# Reading a minibinder's interface with an HNH nuclease domain

A proline, flanked by two leucines, sits in a loop of our target, a bacterial HNH nuclease domain-containing protein. That loop and a helix rich in leucine and glutamate make up much of the site facing an 82-residue minibinder. All structures and binding outcomes here are computed predictions, not measurements.

Target sequence: MNRSIRAAVRSRADYRCEYCRLHESDLPLFPFHIEHIVAKKHHGGDDPINLAWSCHECNLGKSSNLSGRDAETGRVVVLFNPRRQRWGRHFAWDGATLIGLTPCGRATIDVLNINSPHRVELRELLILGGVFPPE

Starting binder: MSKKKRRLRRKVLGLSFRLYLPIIRELKKSGYLSTYVDLVDEYISDLDDDEDVDYDNVSNEDIKKIVEKLLEKAIKIRKKNQ

Co-folded model of the target and the binder:
């Protein structure tokens, strides 16, 4: 990956995970990752329109997946795409818990394990510290 | 508070969680997590606002020392009140 492209993707995301919205400073000792929205395994390219900035755990959770199951409707749907979709139409915060507003949002939360207990606990600490959620 | 100090506060809180999660959980369970956060805020607010101080380059080792000191303070306050 070109260092110029990495820096541009990072800056475009305002240094936040484009899925769970944690800032790089919220997760010291863990690098953030270039996320291929369509994974290389599925022949996704390195064009910035296919790239997102992602925290370590969202990157691991998404892996090469393009879709997930929405437990509420039972439907298999395409995961949230930060290059094509508005975050606020699919997600909202309920305290430290991320709520999916659409089948896409709910499936994304599930596949990426965004509400696992330790992730919720970190966000609770950040909320007490007045630095979460982002606007 | 300056943007640099706010970012340092984020790093202190994140590193607390990353390195000392069992203690963070114990403070939450006992009702003293907000006490710890208040100690962090007090520490950050007392830092020099000199424009030449680069809080963005404080090492993780130095932040770890800060975290340990402030967690110890919170634990002592809890013991005193129990």
């Amino acid at each position: 990956m070109n260092r110029s492209i990495r820096a541009a993707v990072r800056s475009r995301a305002d240094y936040r995970c484009e899925y769970c919205r944690l800032h790089e400073s919220d997760l010291p000792l863990f690098p953030f990752h270039i996320e291929h929205i369509v994974a290389k395994k599925h022949h996704g390219g390195d064009d910035p329109i296919n790239l997102a900035w992602s925290c370590h755990e969202c990157n691991l959770g998404k892996s090469s997946n393009l879709s997930g199951r929405d437990a509420e409707t039972g439907r298999v749907v395409v995961l949230f795409n930060p290059r094509r979709q508005r975050w606020g139409r699919h997600f909202a915060w309920d305290g430290a818990t991320l709520i999916g507003l659409t089948p896409c949002g709910r499936a994304t939360i599930d596949v990426l394990n965004i509400n696992s207990p330790h992730r919720v606990e970190l966000r609770e600490l950040l909320i007490l510290g007045g630095v979460f959620p982002p606007e | 508070m300056s943007k640099k100090k706010r970012r340092l506060r984020r790093k202190v809180l994140g590193l607390s969680f990353r390195l000392y999660l069992p203690i963070i959980r114990e403070l939450k369970k006992s009702g003293y997590l907000s006490t710890y956060v208040d100690l962090v805020d007090e520490y950050i607010s007392d830092l020099d606002d000199d424009e030449d101080v680069d809080y963005d380059n404080v090492s993780n080792e130095d932040i770890k020392k800060i975290v340990e000191k402030l967690l110890e303070k919170a634990i002592k306050i809890r013991k005193k009140n129990q």

Every edit is made to the binder. Each trial is compared with the best design so far, called the reference.

## 1. F17L

Can leucine stand in for phenylalanine in helix 1? F17L is predicted to bind worse. F17 rests against target L122 and L125, and the variant finds no reliable placement. A flat ring may suit this surface better than a branched chain.

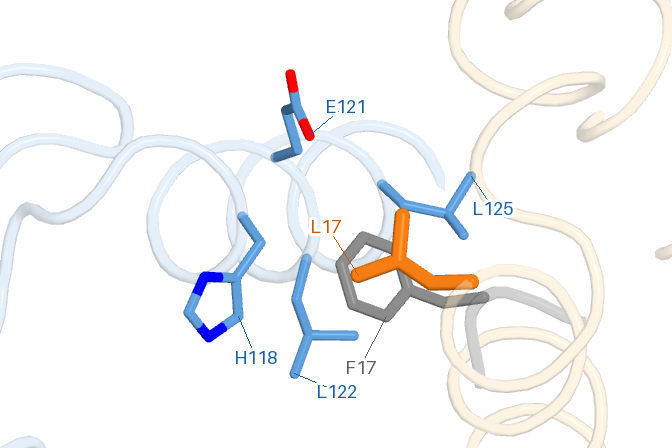
F17L, with the old side chain gray, the new one orange, and target H118, E121, L122 and L125 blue. Here and below, any dashes link polar atoms that lie close in one sampled model; the text goes by what most predictions agree on, which may be fewer bonds.

## 2. L33I

What if a leucine in helix 3 becomes its isomer? With L33I, computed binding goes up, and this becomes the reference. Leucine lies against target L128 while isoleucine only grazes it, so the contacts don't explain the gain.

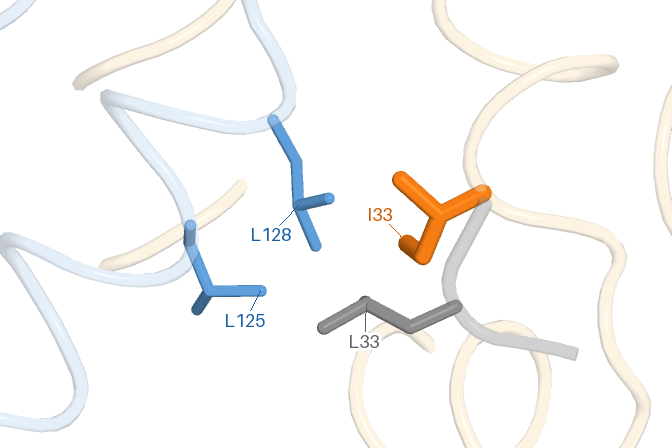
L33I beside target L125 and L128.

## 3. R10K

Is one positive side chain as good as another? R10K underperforms badly in silico. In helix 1, R10 forms a salt bridge with target D26 and touches H23 and S25, despite the like charge of target R16 nearby. The lysine variant has no dependable pose, suggesting that arginine's broad, hydrogen-bonding tip matters beyond its charge.

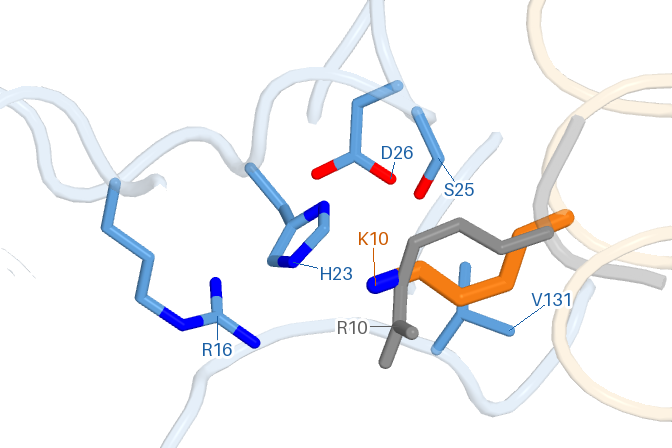
R10K among target R16, H23, S25, D26 and V131.

## 4. K11Q

Can the neighboring lysine become a neutral glutamine? Computed binding falls sharply with K11Q. K11 leans on target S25, and after the edit the complex is uncertain. Charge or reach may matter, although the lysine makes no salt bridge with the target.

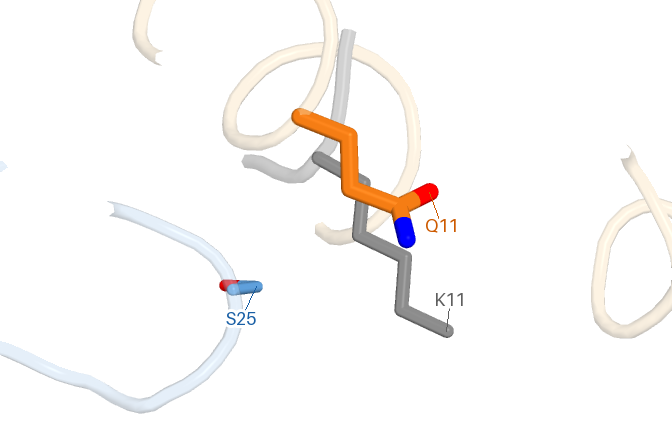
K11Q next to target S25.

## 5. K11R

How about arginine there? K11R is expected to help and is carried forward. It keeps the positive charge but only brushes target S25, so that contact cannot account for the improvement.

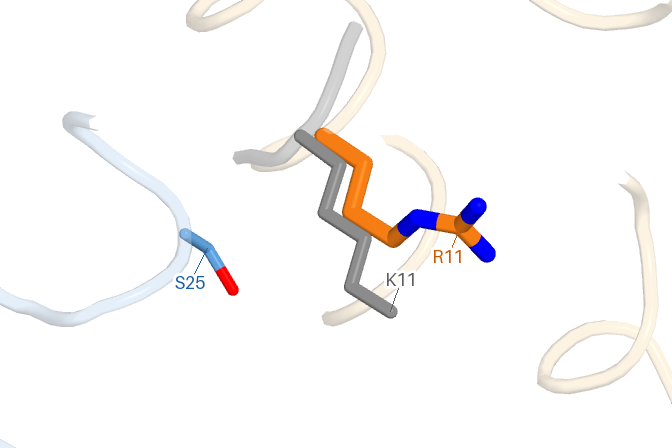
K11R next to target S25.

## 6. L13I, L15F, F17Q and V37L

What happens when L13I, L15F, F17Q and V37L reshape the hydrophobic face? The variant is predicted to bind far worse. In the reference, L13 and V37 meet target G129, L15 meets target P28 and L29, and F17 covers target L125 and L126. No convincing pose remains, and no single edit can be blamed.

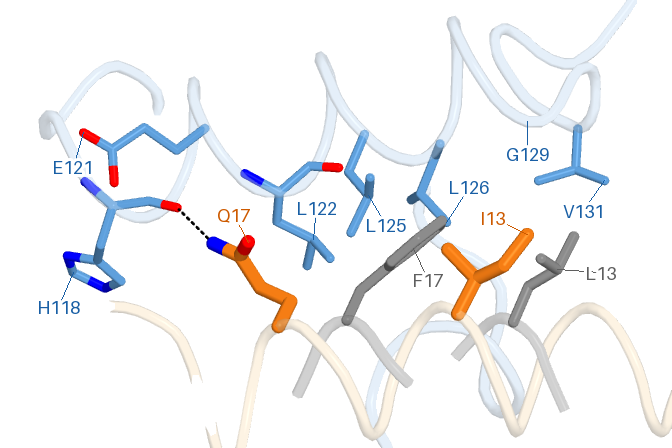
F17Q and L13I with target H118, E121, L122, L125, L126, G129 and V131.

## 7. R11A

Does position 11 need a long side chain at all? R11A is expected to hurt greatly. Although arginine hardly reaches target S25, the alanine variant cannot be placed reliably. Together with the glutamine result, this suggests a preference for a long, positive residue.

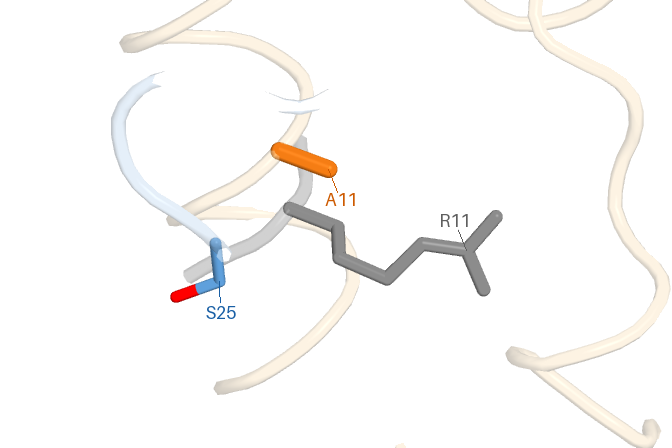
R11A beside target S25.

## 8. R18T, L21A, R25F and V37E

How do R18T, L21A, R25F and V37E fare together? Computed binding drops steeply. Beforehand, R18 touches target P28 and F30, V37 touches target G129, and L21 and R25 engage target E121, the latter through a salt bridge. Afterward the pose is uncertain. Losing that charge pair is one of several possible causes.

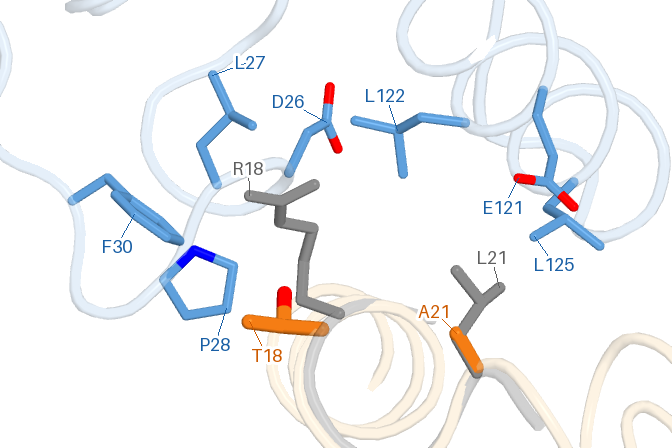
R18T and L21A, laid onto the earlier pose, with target D26, L27, P28, F30, E121, L122 and L125.

## 9. R10M, L13Q, L15E and N60W

And the combination of R10M, L13Q, L15E and N60W? It underperforms by a wide margin in silico, with no trustworthy placement. Methionine cannot keep the salt bridge to target D26, polar residues replace the leucines on target G129, P28 and L29, and bulky tryptophan replaces a light touch on target L29. Any of these could contribute.

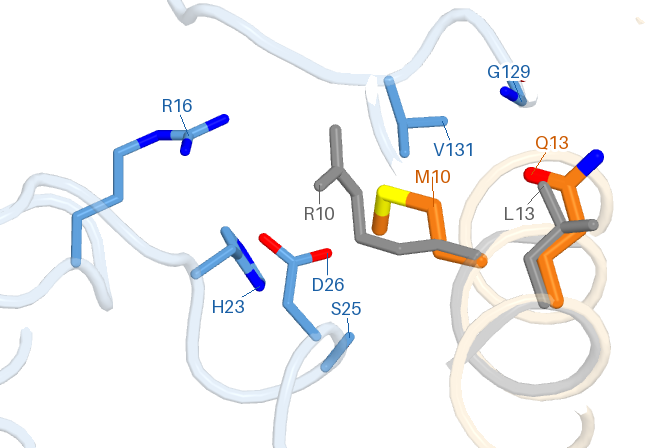
R10M and L13Q, laid onto the earlier pose, with target R16, H23, S25, D26, G129 and V131.

## 10. F17I

Does isoleucine suit position 17? F17I is predicted to bind much worse. The ring's contacts with target L125 and L126 give way to an unresolved complex. As with leucine, hydrophobicity alone seems insufficient.

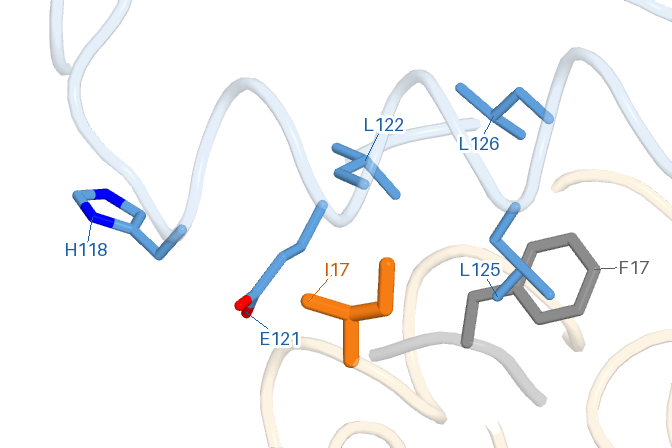
F17I facing target H118, E121, L122, L125 and L126.

## 11. I33L

With R11 in place, what does restoring leucine at 33 do? I33L sends computed binding far down. Both isomers sit against target L128, so the contacts leave this large difference unexplained.

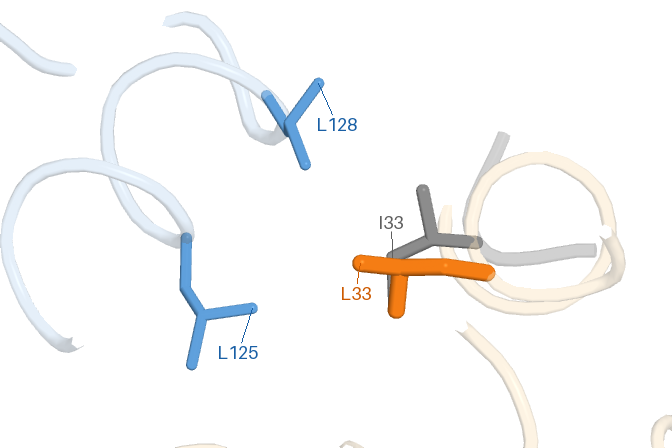
I33L beside target L125 and L128.

## 12. L21V, K28L, I33L and V37M

What if I33L comes with L21V, K28L and V37M? The set is expected to hurt severely, and it yields no clear pose. K28L removes a salt bridge from helix 2 to target E124, while the other edits alter side chains touching target E121, L128 and G129. Since I33L alone is already costly in this reference, we cannot tell what the bridge is worth.

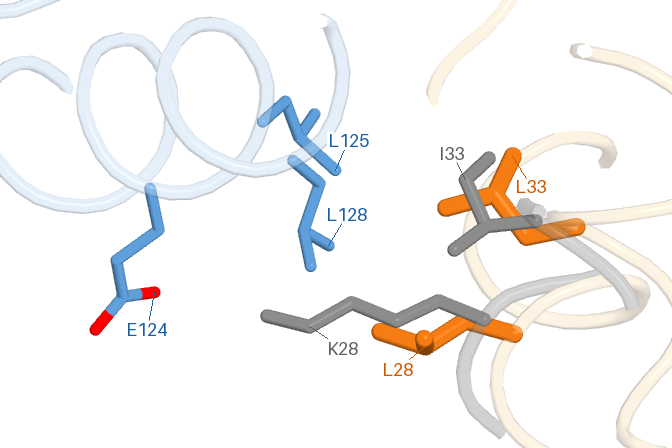
K28L and I33L near target E124, L125 and L128.

## 13. R25Y

Can tyrosine replace the arginine in helix 2? Computed binding goes down heavily with R25Y, and the placement becomes unreliable. Binder R25 pairs with the negative charge of target E121. Tyrosine can donate a hydrogen bond but is neutral, which probably explains the loss.

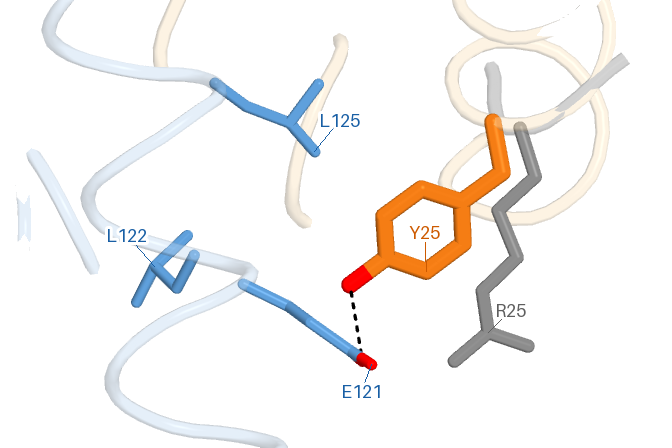
R25Y near target E121, L122 and L125.

## 14. I63V

What does trimming a carbon from a helix 4 side chain do? I63V leaves computed binding about the same, and the reference stays. Neither residue touches the target consistently. Binder I33 loses its contact with target L128, at no evident cost.

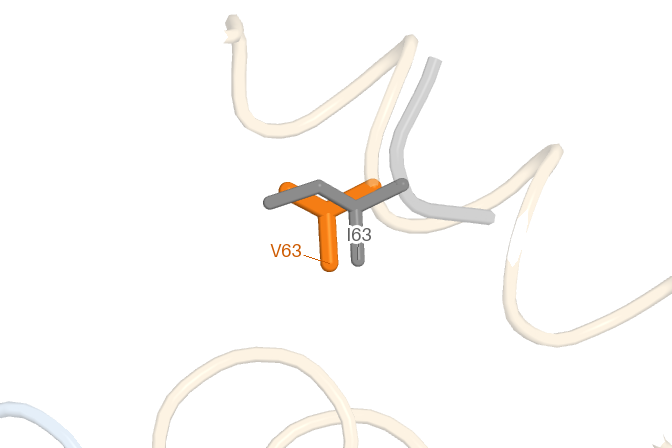
I63V, with no target residue close enough to draw.

## 15. L15R, R18V, K28Y and N60L

Where do L15R, R18V, K28Y and N60L take us? This variant is predicted to bind far worse and has no settled pose. A charge replaces the leucine on target P28 and L29, a short valine replaces the arginine reaching target F30, and tyrosine cannot form the salt bridge to target E124. Position 60, which skims target L29, turns nonpolar. These effects cannot be separated.

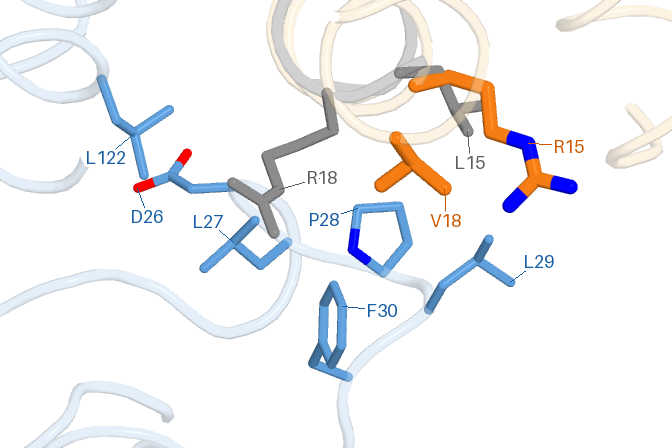
R18V and L15R with target D26, L27, P28, L29, F30 and L122.

## 16. R18Q

Does position 18 need its charge? R18Q outperforms the reference in silico and replaces it. Arginine lies against target P28 and F30, whereas glutamine meets L27 and L29 and hydrogen-bonds to the L29 backbone. Loops often leave backbone groups unpaired, which may be why an amide suits this spot.

Elsewhere, binder N60 gains a hydrogen bond to the backbone of target P28, R11 settles against target S25, and F17 reaches target L122, while I33 loses target L128.

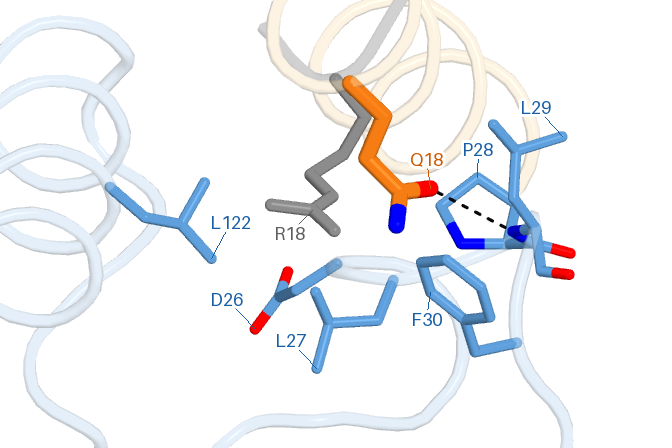
R18Q with target D26, L27, P28, L29, F30 and L122.

## 17. F17H

What about a smaller, polar ring at 17? F17H is predicted to bind better and is kept. Phenylalanine touches target L122, L125 and L126. Histidine instead nestles against H118, E121 and L122, hydrogen-bonding to the backbones of H118 and L122. It plausibly gains by staying flat while adding polar bonds.

Binder L13 shifts from target G129 to L125 and L126, and R11 gains a backbone-to-backbone hydrogen bond with target S25. Binder R10 and L21 lose touch with target H23 and E121, respectively.

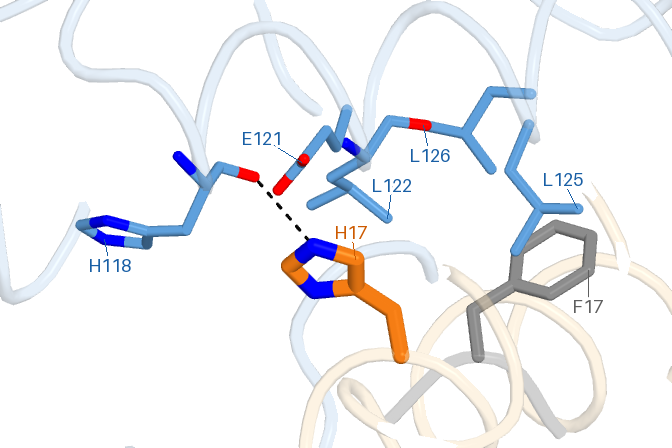
F17H facing target H118, E121, L122, L125 and L126.

## 18. R6E, R9K, I33L and S34K

What comes of combining R6E, R9K, I33L and S34K? Computed binding rises, and all four edits enter the reference. K9 keeps arginine's hydrogen bond to the backbone of target G129 and adds close contact with G129 and V131. E6 grazes target V131, where R6 has no steady partner. Position 33 still meets target L125 and L128, and position 34 still brushes L128.

No edit earns the credit alone. Notice that I33L, costly by itself earlier, is tolerated here, so its effect probably depends on its surroundings.

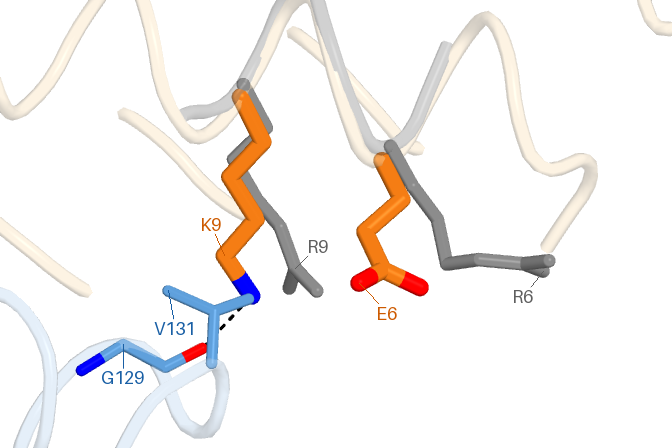
R9K and R6E beside target G129 and V131.

## What does this target want?

The best design is that of trial 18, predicted to bind far better than the start, with a confidently modelled interface. It carries R6E, R9K, K11R, F17H, R18Q and S34K, and position 33 is back to leucine.

Final binder: MSKKKERLKRRVLGLSHQLYLPIIRELKKSGYLKTYVDLVDEYISDLDDDEDVDYDNVSNEDIKKIVEKLLEKAIKIRKKNQ

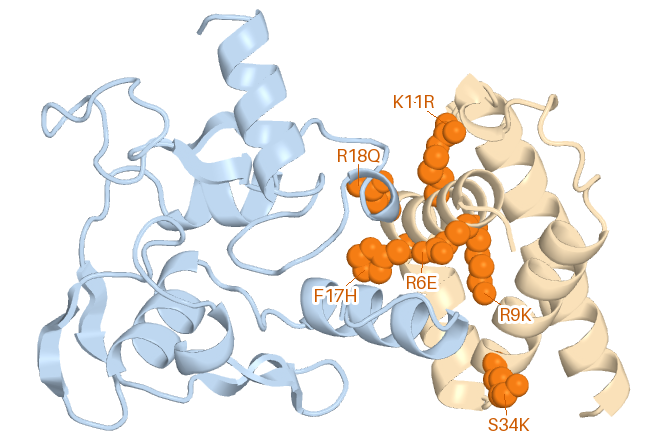
The final complex, with the target pale blue, the binder pale orange, and side chains that differ from the start as orange spheres.

The predictions favor an interface carried mainly by the binder's helix 1. They prefer arginine at 10 to pair with target D26, and a long positive residue at 11, ideally arginine, beside target S25. At 17 they favor a flat ring, with histidine the best tried, and at 18 glutamine, both of which hydrogen-bond to the target's backbone. In helix 2, they favor arginine at 25 opposite target E121.

The best model also places binder leucines 13, 15 and 19 on the target's leucines and proline, K9 at target G129, K28 opposite target E124, and N60 at the backbone of target P28, though none of these is tested alone. Position 33 holds a hydrophobic residue near target L128, and the better isomer may depend on context.

The predictions argue against lysine at 10, glutamine or alanine at 11, branched aliphatic residues at 17, and tyrosine at 25. Keeping a residue's charge or hydrophobicity is not always enough here, because shape and hydrogen bonding appear to count as well.